# Shaping a nanobody against YajD

An arginine, flanked on its helix by a lysine and a phenylalanine, marks the site studied here on YajD, a putative HNH nuclease from Bacillota. A nanobody directed at this site was mutated step by step, and each variant was compared with the working design, the best one up to that point. All structures were modeled, and every verdict on binding was a prediction drawn from them, with nothing measured.

Target sequence: MKIVKAFYKTTRWLKKRERILRRDEYLCQECKRFGKSTTAQTVHHIHPLEDHPEYGYENWNLISLCNPCHGSMHDRTTDELTEIGKRWKERASPPLVENSN

Starting nanobody: EVQLVESGGGLVQPGGSLRLSCAASGVTFSNYEMGWFRQAPGKGREFVATHLLRGGISRTNYADSVKGRFTISRDNAGNSVYLQMNSLRAEDTAVYYCLFQVFSPGEEGRFYDYWGQGTQVTVSS

This is the structural model for those sequences.
Amino acid sequence: MKIVKAFYKTTRWLKKRERILRRDEYLCQECKRFGKSTTAQTVHHIHPLEDHPEYGYENWNLISLCNPCHGSMHDRTTDELTEIGKRWKERASPPLVENSN
Amino acid sequence: EVQLVESGGGLVQPGGSLRLSCAASGVTFSNYEMGWFRQAPGKGREFVATHLLRGGISRTNYADSVKGRFTISRDNAGNSVYLQMNSLRAEDTAVYYCLFQVFSPGEEGRFYDYWGQGTQVTVSS
Repeated sequence: MKIVKAFYKTTRWLKKRERILRRDEYLCQECKRFGKSTTAQTVHHIHPLEDHPEYGYENWNLISLCNPCHGSMHDRTTDELTEIGKRWKERASPPLVENSN
Repeated sequence: EVQLVESGGGLVQPGGSLRLSCAASGVTFSNYEMGWFRQAPGKGREFVATHLLRGGISRTNYADSVKGRFTISRDNAGNSVYLQMNSLRAEDTAVYYCLFQVFSPGEEGRFYDYWGQGTQVTVSS
């Protein structure tokens, strides 16, 4: 989608990206689940931006990843979430109405 | 302050069974994932099985290598998860680590990870 490319160049996104990297201590969150400390290189939308643009700036929908782990979230041919990507999507949800989270 | 108590590891013959337990104490959450990762000597830590609780709905995920042999279950009351391991094989030998991950979608949107110390499972004649 052409709109997705422009999203990543906005000042708003660049500031959000840096905030998420700092939140995650610049560590890949997937590697962290396996006990590894790997420097993050990108910020990933757990629920893809093209499916849920309304989640595009939500902290809970964003995680820092190293490039190999980022590459493992989507199948390069189909652009569908891999099993790893689907597992992150299952773990992350929008905040529920009060008294749920 | 979250404490994980692991139990159930040990030595077992091939084809045998073990049941691992992991309990998270000190907190109650409505959204969390609990489960098991394992690390064999000289190898990286790998995913085994997880149980996700989200909004009162639960889901399980298994590594392909354990599907049909391992079953993960949850204690409805106690933030506890169990791994029933049947038809054990030599390649299941590893230290099994409990993971408890809490998703807090509020202001920071953070995942908080807690790990157990690990329990040894050895499958040997």

Residues are numbered sequentially along each chain, without an antibody numbering scheme. In the starting model, the binder's CDR1 met the target's Arg33 and Arg91, its CDR2 lay against Glu90, and its CDR3 reached Arg23, Lys32, Trp60 and Trp88. Framework residues covered the target's Phe34.

## 1. E107D

The binder's Glu107, in CDR3, made a backbone hydrogen bond to the target's Asn59. With E107D, the predicted affinity for the target rose, and the variant became the working design.

The shorter Asp107 had no lasting contact with the target. Nearby, the binder's Phe111 gained a backbone hydrogen bond to the target's Lys32, while Gly109 lost one to the target's Arg23. The loop may have settled differently, but these contacts did not clearly explain the gain.

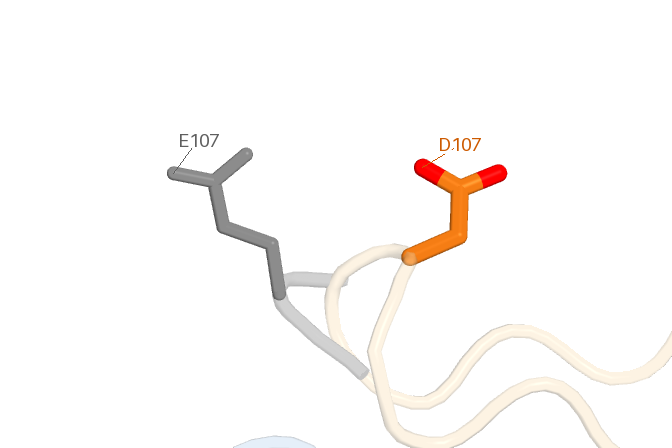
E107D, with the old binder laid onto the new pose and no target residue near enough to draw; close-ups show the old side chain in gray, the new one in orange and target residues in blue. Here and below, any dashes link polar atoms that lie close in one sampled model; the text counts only contacts that most of the models share.

## 2. E33G

In CDR1, the binder's Glu33 formed salt bridges with the target's Arg33 and Arg91. Set against the working design, the E33G variant was predicted to bind far less well.

The complex could no longer be modeled reliably. Glycine has no side chain, so the likely cause was the loss of a negative charge that tied together arginines from separate target helices.

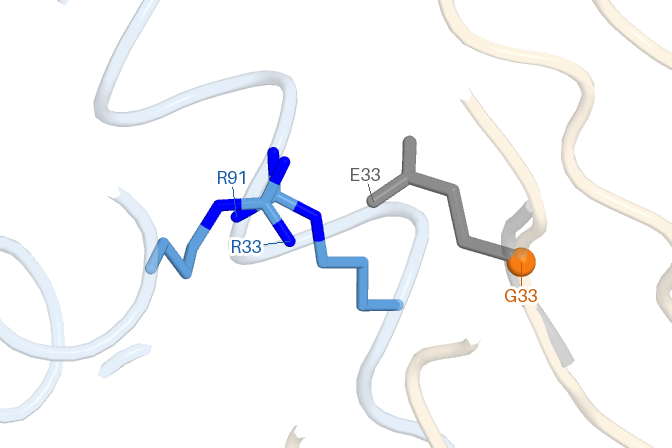
E33G, laid onto the earlier design's pose, with the target's Arg33 and Arg91.

## 3. G109N

Gly109, in the binder's CDR3, only grazed the target's Arg23, Asn59 and Trp60. The change was G109N, and the modeled hold on the target became much looser.

Asn109 pressed against the target's Asn59 and Trp60, but contacts disappeared elsewhere, including the hydrogen bond from the binder's Arg54 to the backbone of the target's Glu90. Glycine fits tight spaces and unusual backbone angles, so a side chain here may have pushed the loop out of place.

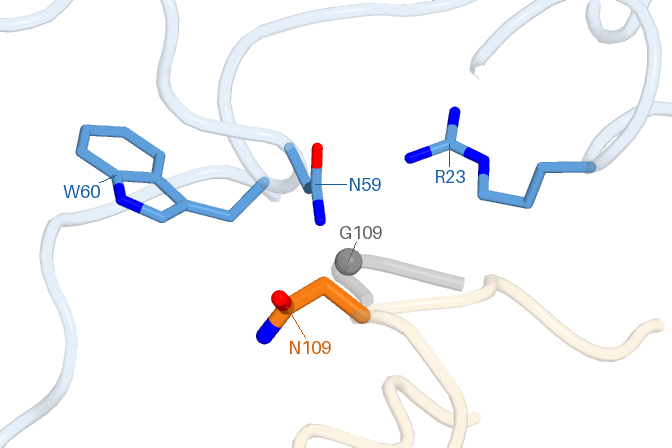
G109N beside the target's Arg23, Asn59 and Trp60.

## 4. L99D + R110Q

In CDR3, the binder's Leu99 brushed the target's Arg33, and Arg110 rested against the target's Arg23. The predicted effect of L99D + R110Q on binding was strongly negative.

No trustworthy binding arrangement emerged. Aspartate may have been costly to bury at the base of the loop, or glutamine too short to replace arginine, but the pair could not be separated.

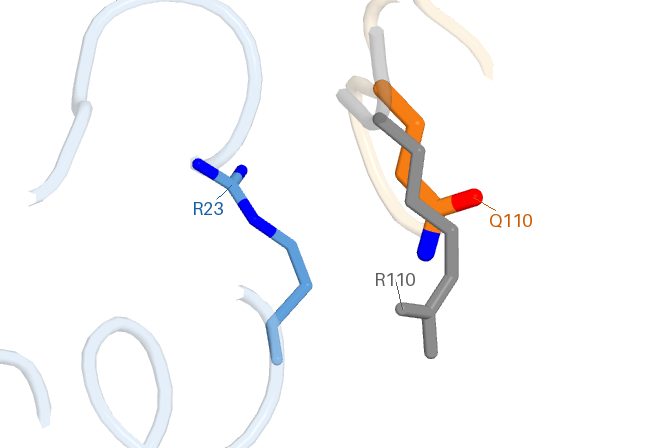
R110Q with the target's Arg23.

## 5. F111D

The binder's Phe111, in CDR3, nestled against the target's Ile63, Trp88 and Arg91, and its backbone hydrogen-bonded to Lys32. With F111D, the computed affinity fell steeply.

The model failed to place the binder with any certainty. This largely hydrophobic patch probably needed a large nonpolar partner, and the nearby arginine was apparently not enough to compensate for burying a small, charged aspartate.

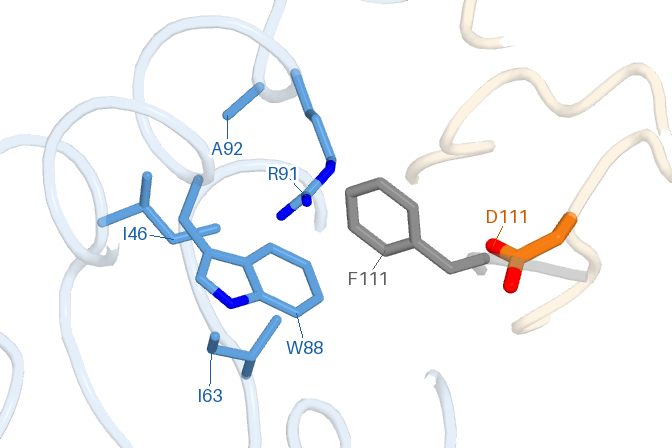
F111D among the target's Ile46, Ile63, Trp88, Arg91 and Ala92.

## 6. R59K + E108D

The binder's Arg59, in CDR2, formed a salt bridge with the target's Glu90, while Glu108, in CDR3, made a backbone hydrogen bond to the target's Arg23. In predicted binding, the R59K + E108D variant was essentially indistinguishable from the working design, which stayed in place.

Lys59 preserved the salt bridge. Asp108 kept the backbone bond and added a salt bridge to the target's Arg19 and a hydrogen bond to its Asn59. Such exposed polar contacts may earn little, because water already satisfies these groups in the unbound proteins.

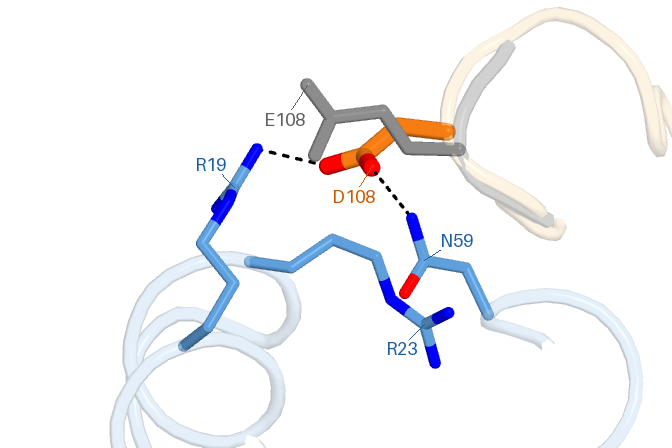
E108D with the target's Arg19, Arg23 and Asn59.

## 7. L52I + R54I + F103T + F111L

In CDR2, the binder's Leu52 and Arg54 met the target's Glu90, and Arg54 also touched Ser93. In CDR3, Phe103 lay against the target's Trp60, Arg91 and Ala92, next to the patch filled by Phe111. After L52I + R54I + F103T + F111L, the expected hold on the target was far looser.

There was no dependable model of the complex. Removing both aromatic rings along with the hydrogen-bonding side chain of Arg54 plausibly stripped away too much, although no single mutation could be blamed.

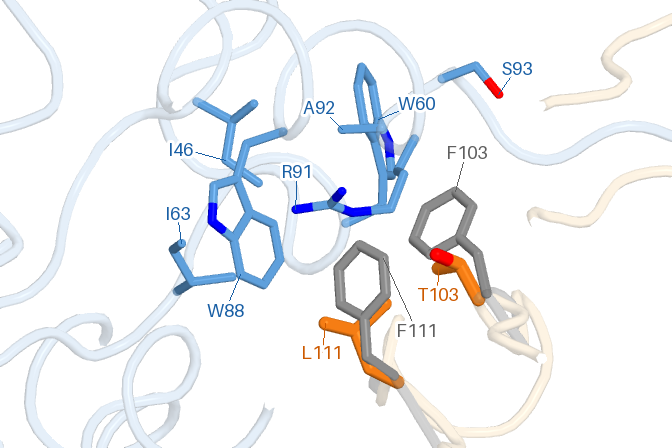
F111L and F103T with target residues including Trp60, Ile63, Trp88 and Arg91.

## 8. L99I + G109A

The binder's Leu99 lightly touched the target's Arg33, as Gly109 did the target's Arg23, Asn59 and Trp60. The computed effect of L99I + G109A on binding was negative.

Ile99 remained a marginal contact. Ala109 leaned on the target's Asn59 and Trp60, and the binder's Phe103 lost touch with the target's Arg91 and Ala92. The resemblance to G109N suggested that even a methyl group crowded this spot, though L99I may have contributed.

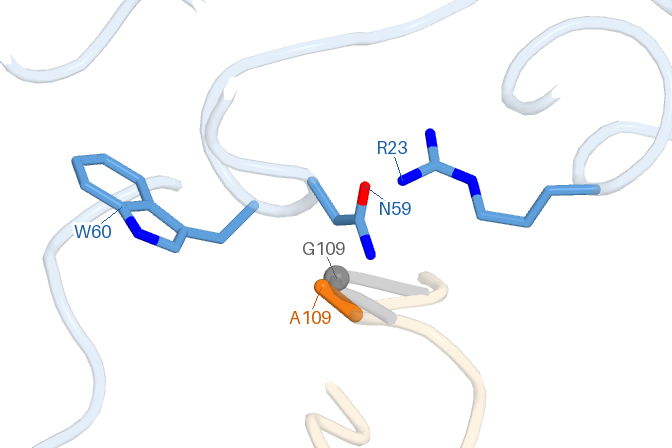
G109A beside the target's Arg23, Asn59 and Trp60.

## 9. L53I + D113L

The binder's Leu53, in CDR2, had no steady partner on the target. Asp113, in CDR3, lay against the target's Lys32, though without the salt bridge of the starting model. With L53I + D113L, the predicted affinity rose, and both mutations were carried forward.

Ile53 still made no lasting contact, and Leu113 stayed against Lys32. Lysine has a long hydrocarbon stem, which leucine may have suited better than an unpaired aspartate did. The two mutations were not tested separately, however.

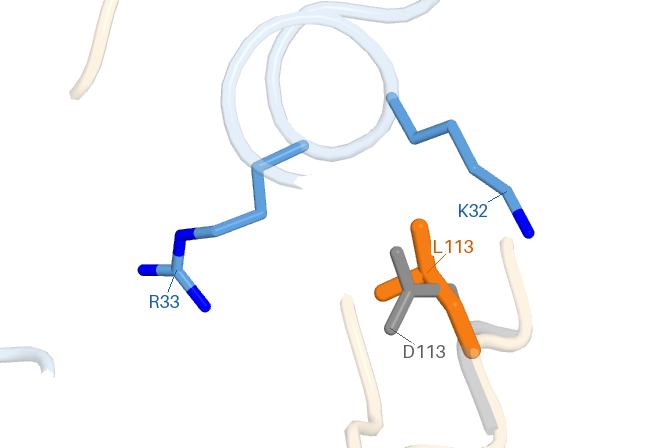
D113L with the target's Lys32 and Arg33.

## 10. R54H

In the new working design, the binder's Arg54 touched the target's Ser93 and hydrogen-bonded to its backbone. The R54H variant was predicted to bind about equally well and was not adopted.

His54 also touched Ser93 and formed a hydrogen bond with it. A compact polar ring could apparently do the same job, which suggested that a full positive charge was unnecessary here.

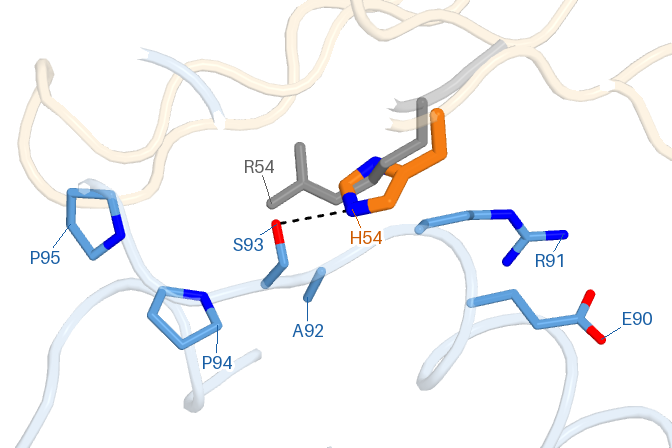
R54H alongside the target's stretch from Glu90 to Pro95.

## 11. E33D + R54A + R110F + L113I

The binder's Glu33 bridged the target's Arg33 and Arg91, while Arg54, Arg110 and Leu113 met the target's Ser93, Arg23 and Lys32, respectively. The change was E33D + R54A + R110F + L113I, and the modeled grip loosened greatly.

The binder found no convincing position on the target. Aspartate kept the charge at position 33 but may have lacked the reach, and alanine and phenylalanine could not supply the side-chain hydrogen bonds of the arginines. Any of the four mutations could have contributed.

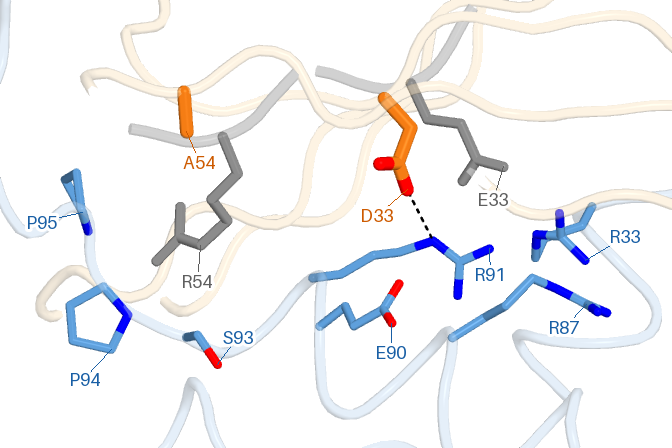
E33D and R54A with target residues including Arg33, Glu90, Arg91 and Ser93.

## 12. F103L

The binder's Phe103, in CDR3, rested on the target's Trp60 and Ala92. The predicted effect of F103L on binding was roughly neutral, so phenylalanine was retained.

Leu103 kept both contacts and added a backbone hydrogen bond to the target's Asn99. Nonpolar bulk seemed sufficient here, with no particular need for an aromatic ring.

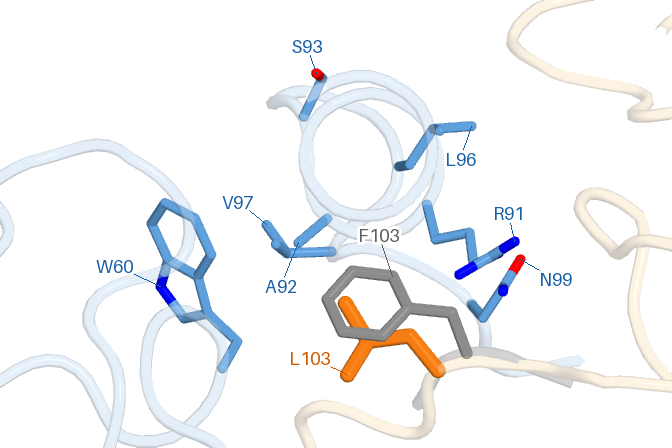
F103L with target residues including Trp60, Ala92 and Asn99.

## 13. R54Y + G55R + Q101E + E108D

In CDR2, the binder's Arg54 bonded to the backbone of the target's Ser93, and Gly55 had no regular contact. In CDR3, Gln101 hydrogen-bonded to the target's Arg33, and the backbone of Glu108 to Arg23. With R54Y + G55R + Q101E + E108D, the expected affinity dropped sharply.

Tyr54 hydrogen-bonded to the target's Ser93, Arg55 reached its Leu96, Glu101 formed salt bridges with its Arg33 and Arg91, and Asp108 formed one with its Arg19. These attractive-looking contacts did not account for the result, and the responsible mutation was not isolated.

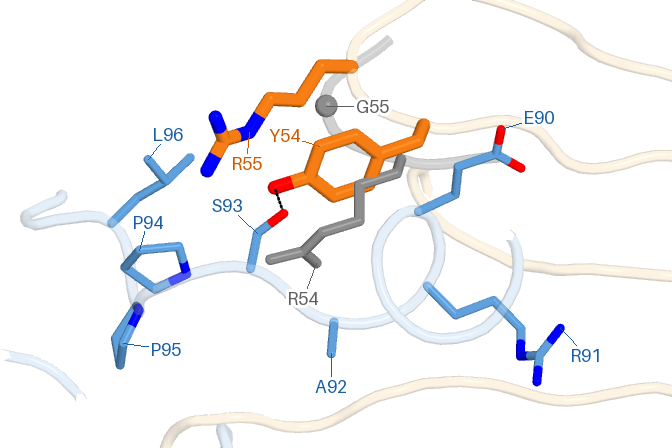
R54Y and G55R along the target's stretch from Glu90 to Leu96.

## 14. G55Y + R59N + E108P + L113Y

The binder's Gly55 had no steady contact, and Arg59 formed a salt bridge with the target's Glu90. The backbone of Glu108 bonded to the target's Arg23, and Leu113 lay against its Lys32. The G55Y + R59N + E108P + L113Y variant was predicted to bind better than the working design and replaced it.

Tyr55 settled against the target's Pro95 and Leu96. Tyr113 spread across the target's Gln29, Lys32 and Arg33 and hydrogen-bonded to Gln29, including its backbone. Pro108 kept the backbone bond and may have stiffened the loop, while the binder's Asn59 gave up the salt bridge. The added tyrosine surface plausibly outweighed that loss, but the credit belonged to the set as a whole.

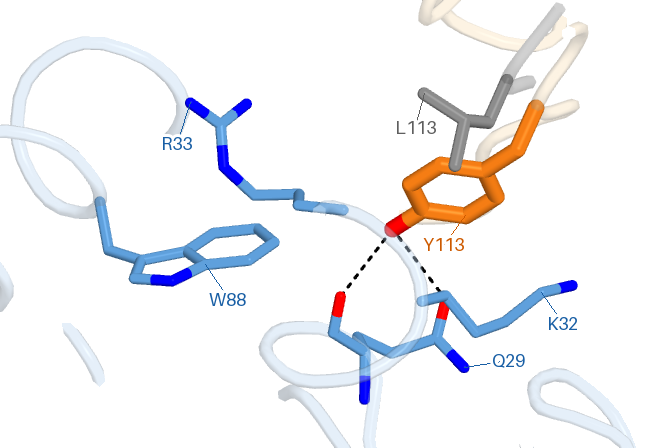
L113Y with the target's Gln29, Lys32, Arg33 and Trp88.

## 15. R110T

The binder's Arg110, in CDR3, lay along the target's Arg23. The change was R110T, and the computed hold on the target became looser.

Thr110 scarcely reached Arg23, and the binder's Asp107 lost its contact with that residue too. Arginines can stack despite their like charges, and a short, branched threonine probably could not offer the same surface.

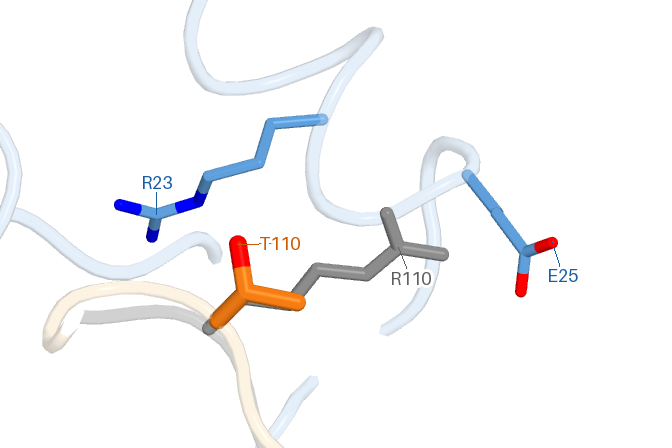
R110T with the target's Arg23 and Glu25.

## 16. R54Y

The binder's Arg54, in CDR2, now hydrogen-bonded to the backbone of the target's Arg91. On its own, R54Y had a strongly negative effect on predicted binding.

Tyr54 bonded to the backbone of the target's Arg91 and Ser93 and lay against both, as well as Ala92. Farther away, the binder's Leu99 lost contact with the target's Arg33, and Pro108 lost its backbone bond to Arg23. The local contacts did not explain the drop. Since histidine had been tolerated earlier, the larger ring may have shifted the binder, which would also fit variant 13.

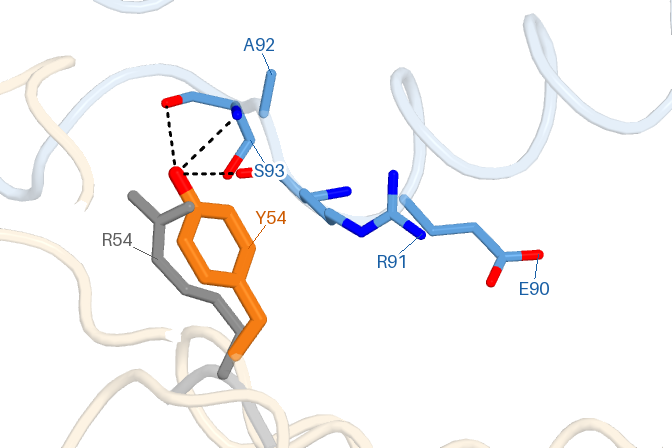
R54Y with the target's Glu90, Arg91, Ala92 and Ser93.

## The resulting design

Variant 14 was the best overall. It carried L53I + G55Y + R59N + E107D + E108P + D113Y relative to the start, had a confidently modeled interface, and was predicted to bind far better than the starting nanobody.

Final sequence: EVQLVESGGGLVQPGGSLRLSCAASGVTFSNYEMGWFRQAPGKGREFVATHLIRYGISNTNYADSVKGRFTISRDNAGNSVYLQMNSLRAEDTAVYYCLFQVFSPGDPGRFYYYWGQGTQVTVSS

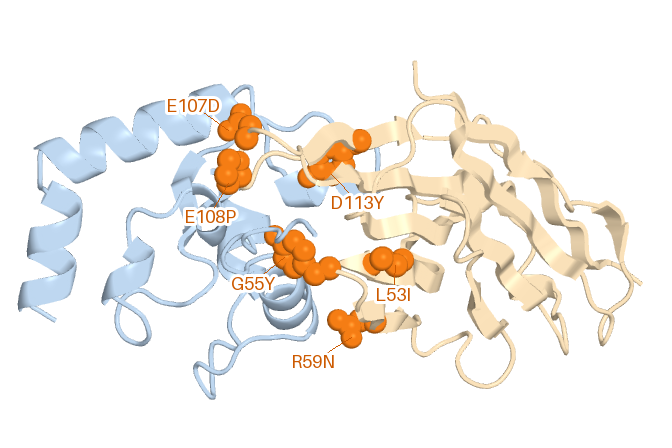
The final complex, with the target in pale blue, the binder in pale orange and the side chains that differ from the start as orange spheres.

## What the predictions favor against YajD

The predictions favored a glutamate at binder position 33, pairing with the target's Arg33 and Arg91, and a phenylalanine at 111, against the target's Trp88 and Arg91. Around these, the binder's Gln101 hydrogen-bonded to the target's Arg33, and framework residues Phe37, Arg45, Phe47 and Trp115 covered its Phe34, although the framework was never varied.

Near the target's Arg23, the models preferred aspartate at binder position 107, glycine at 109 and a long arginine at 110. Position 103 accepted phenylalanine or leucine, and position 54 arginine or histidine. Tyrosines at 55 and 113, facing the target's Pro95 and Leu96 and its Gln29 and Lys32, belonged to the best combination, though neither was tested alone.

The predictions argued against removing the acid at 33, putting an acid at 111, adding a side chain at 109, shortening 110 or placing tyrosine at 54. Extra salt bridges were a poor guide on their own, since variants that gained them could be predicted to bind no better, or much worse.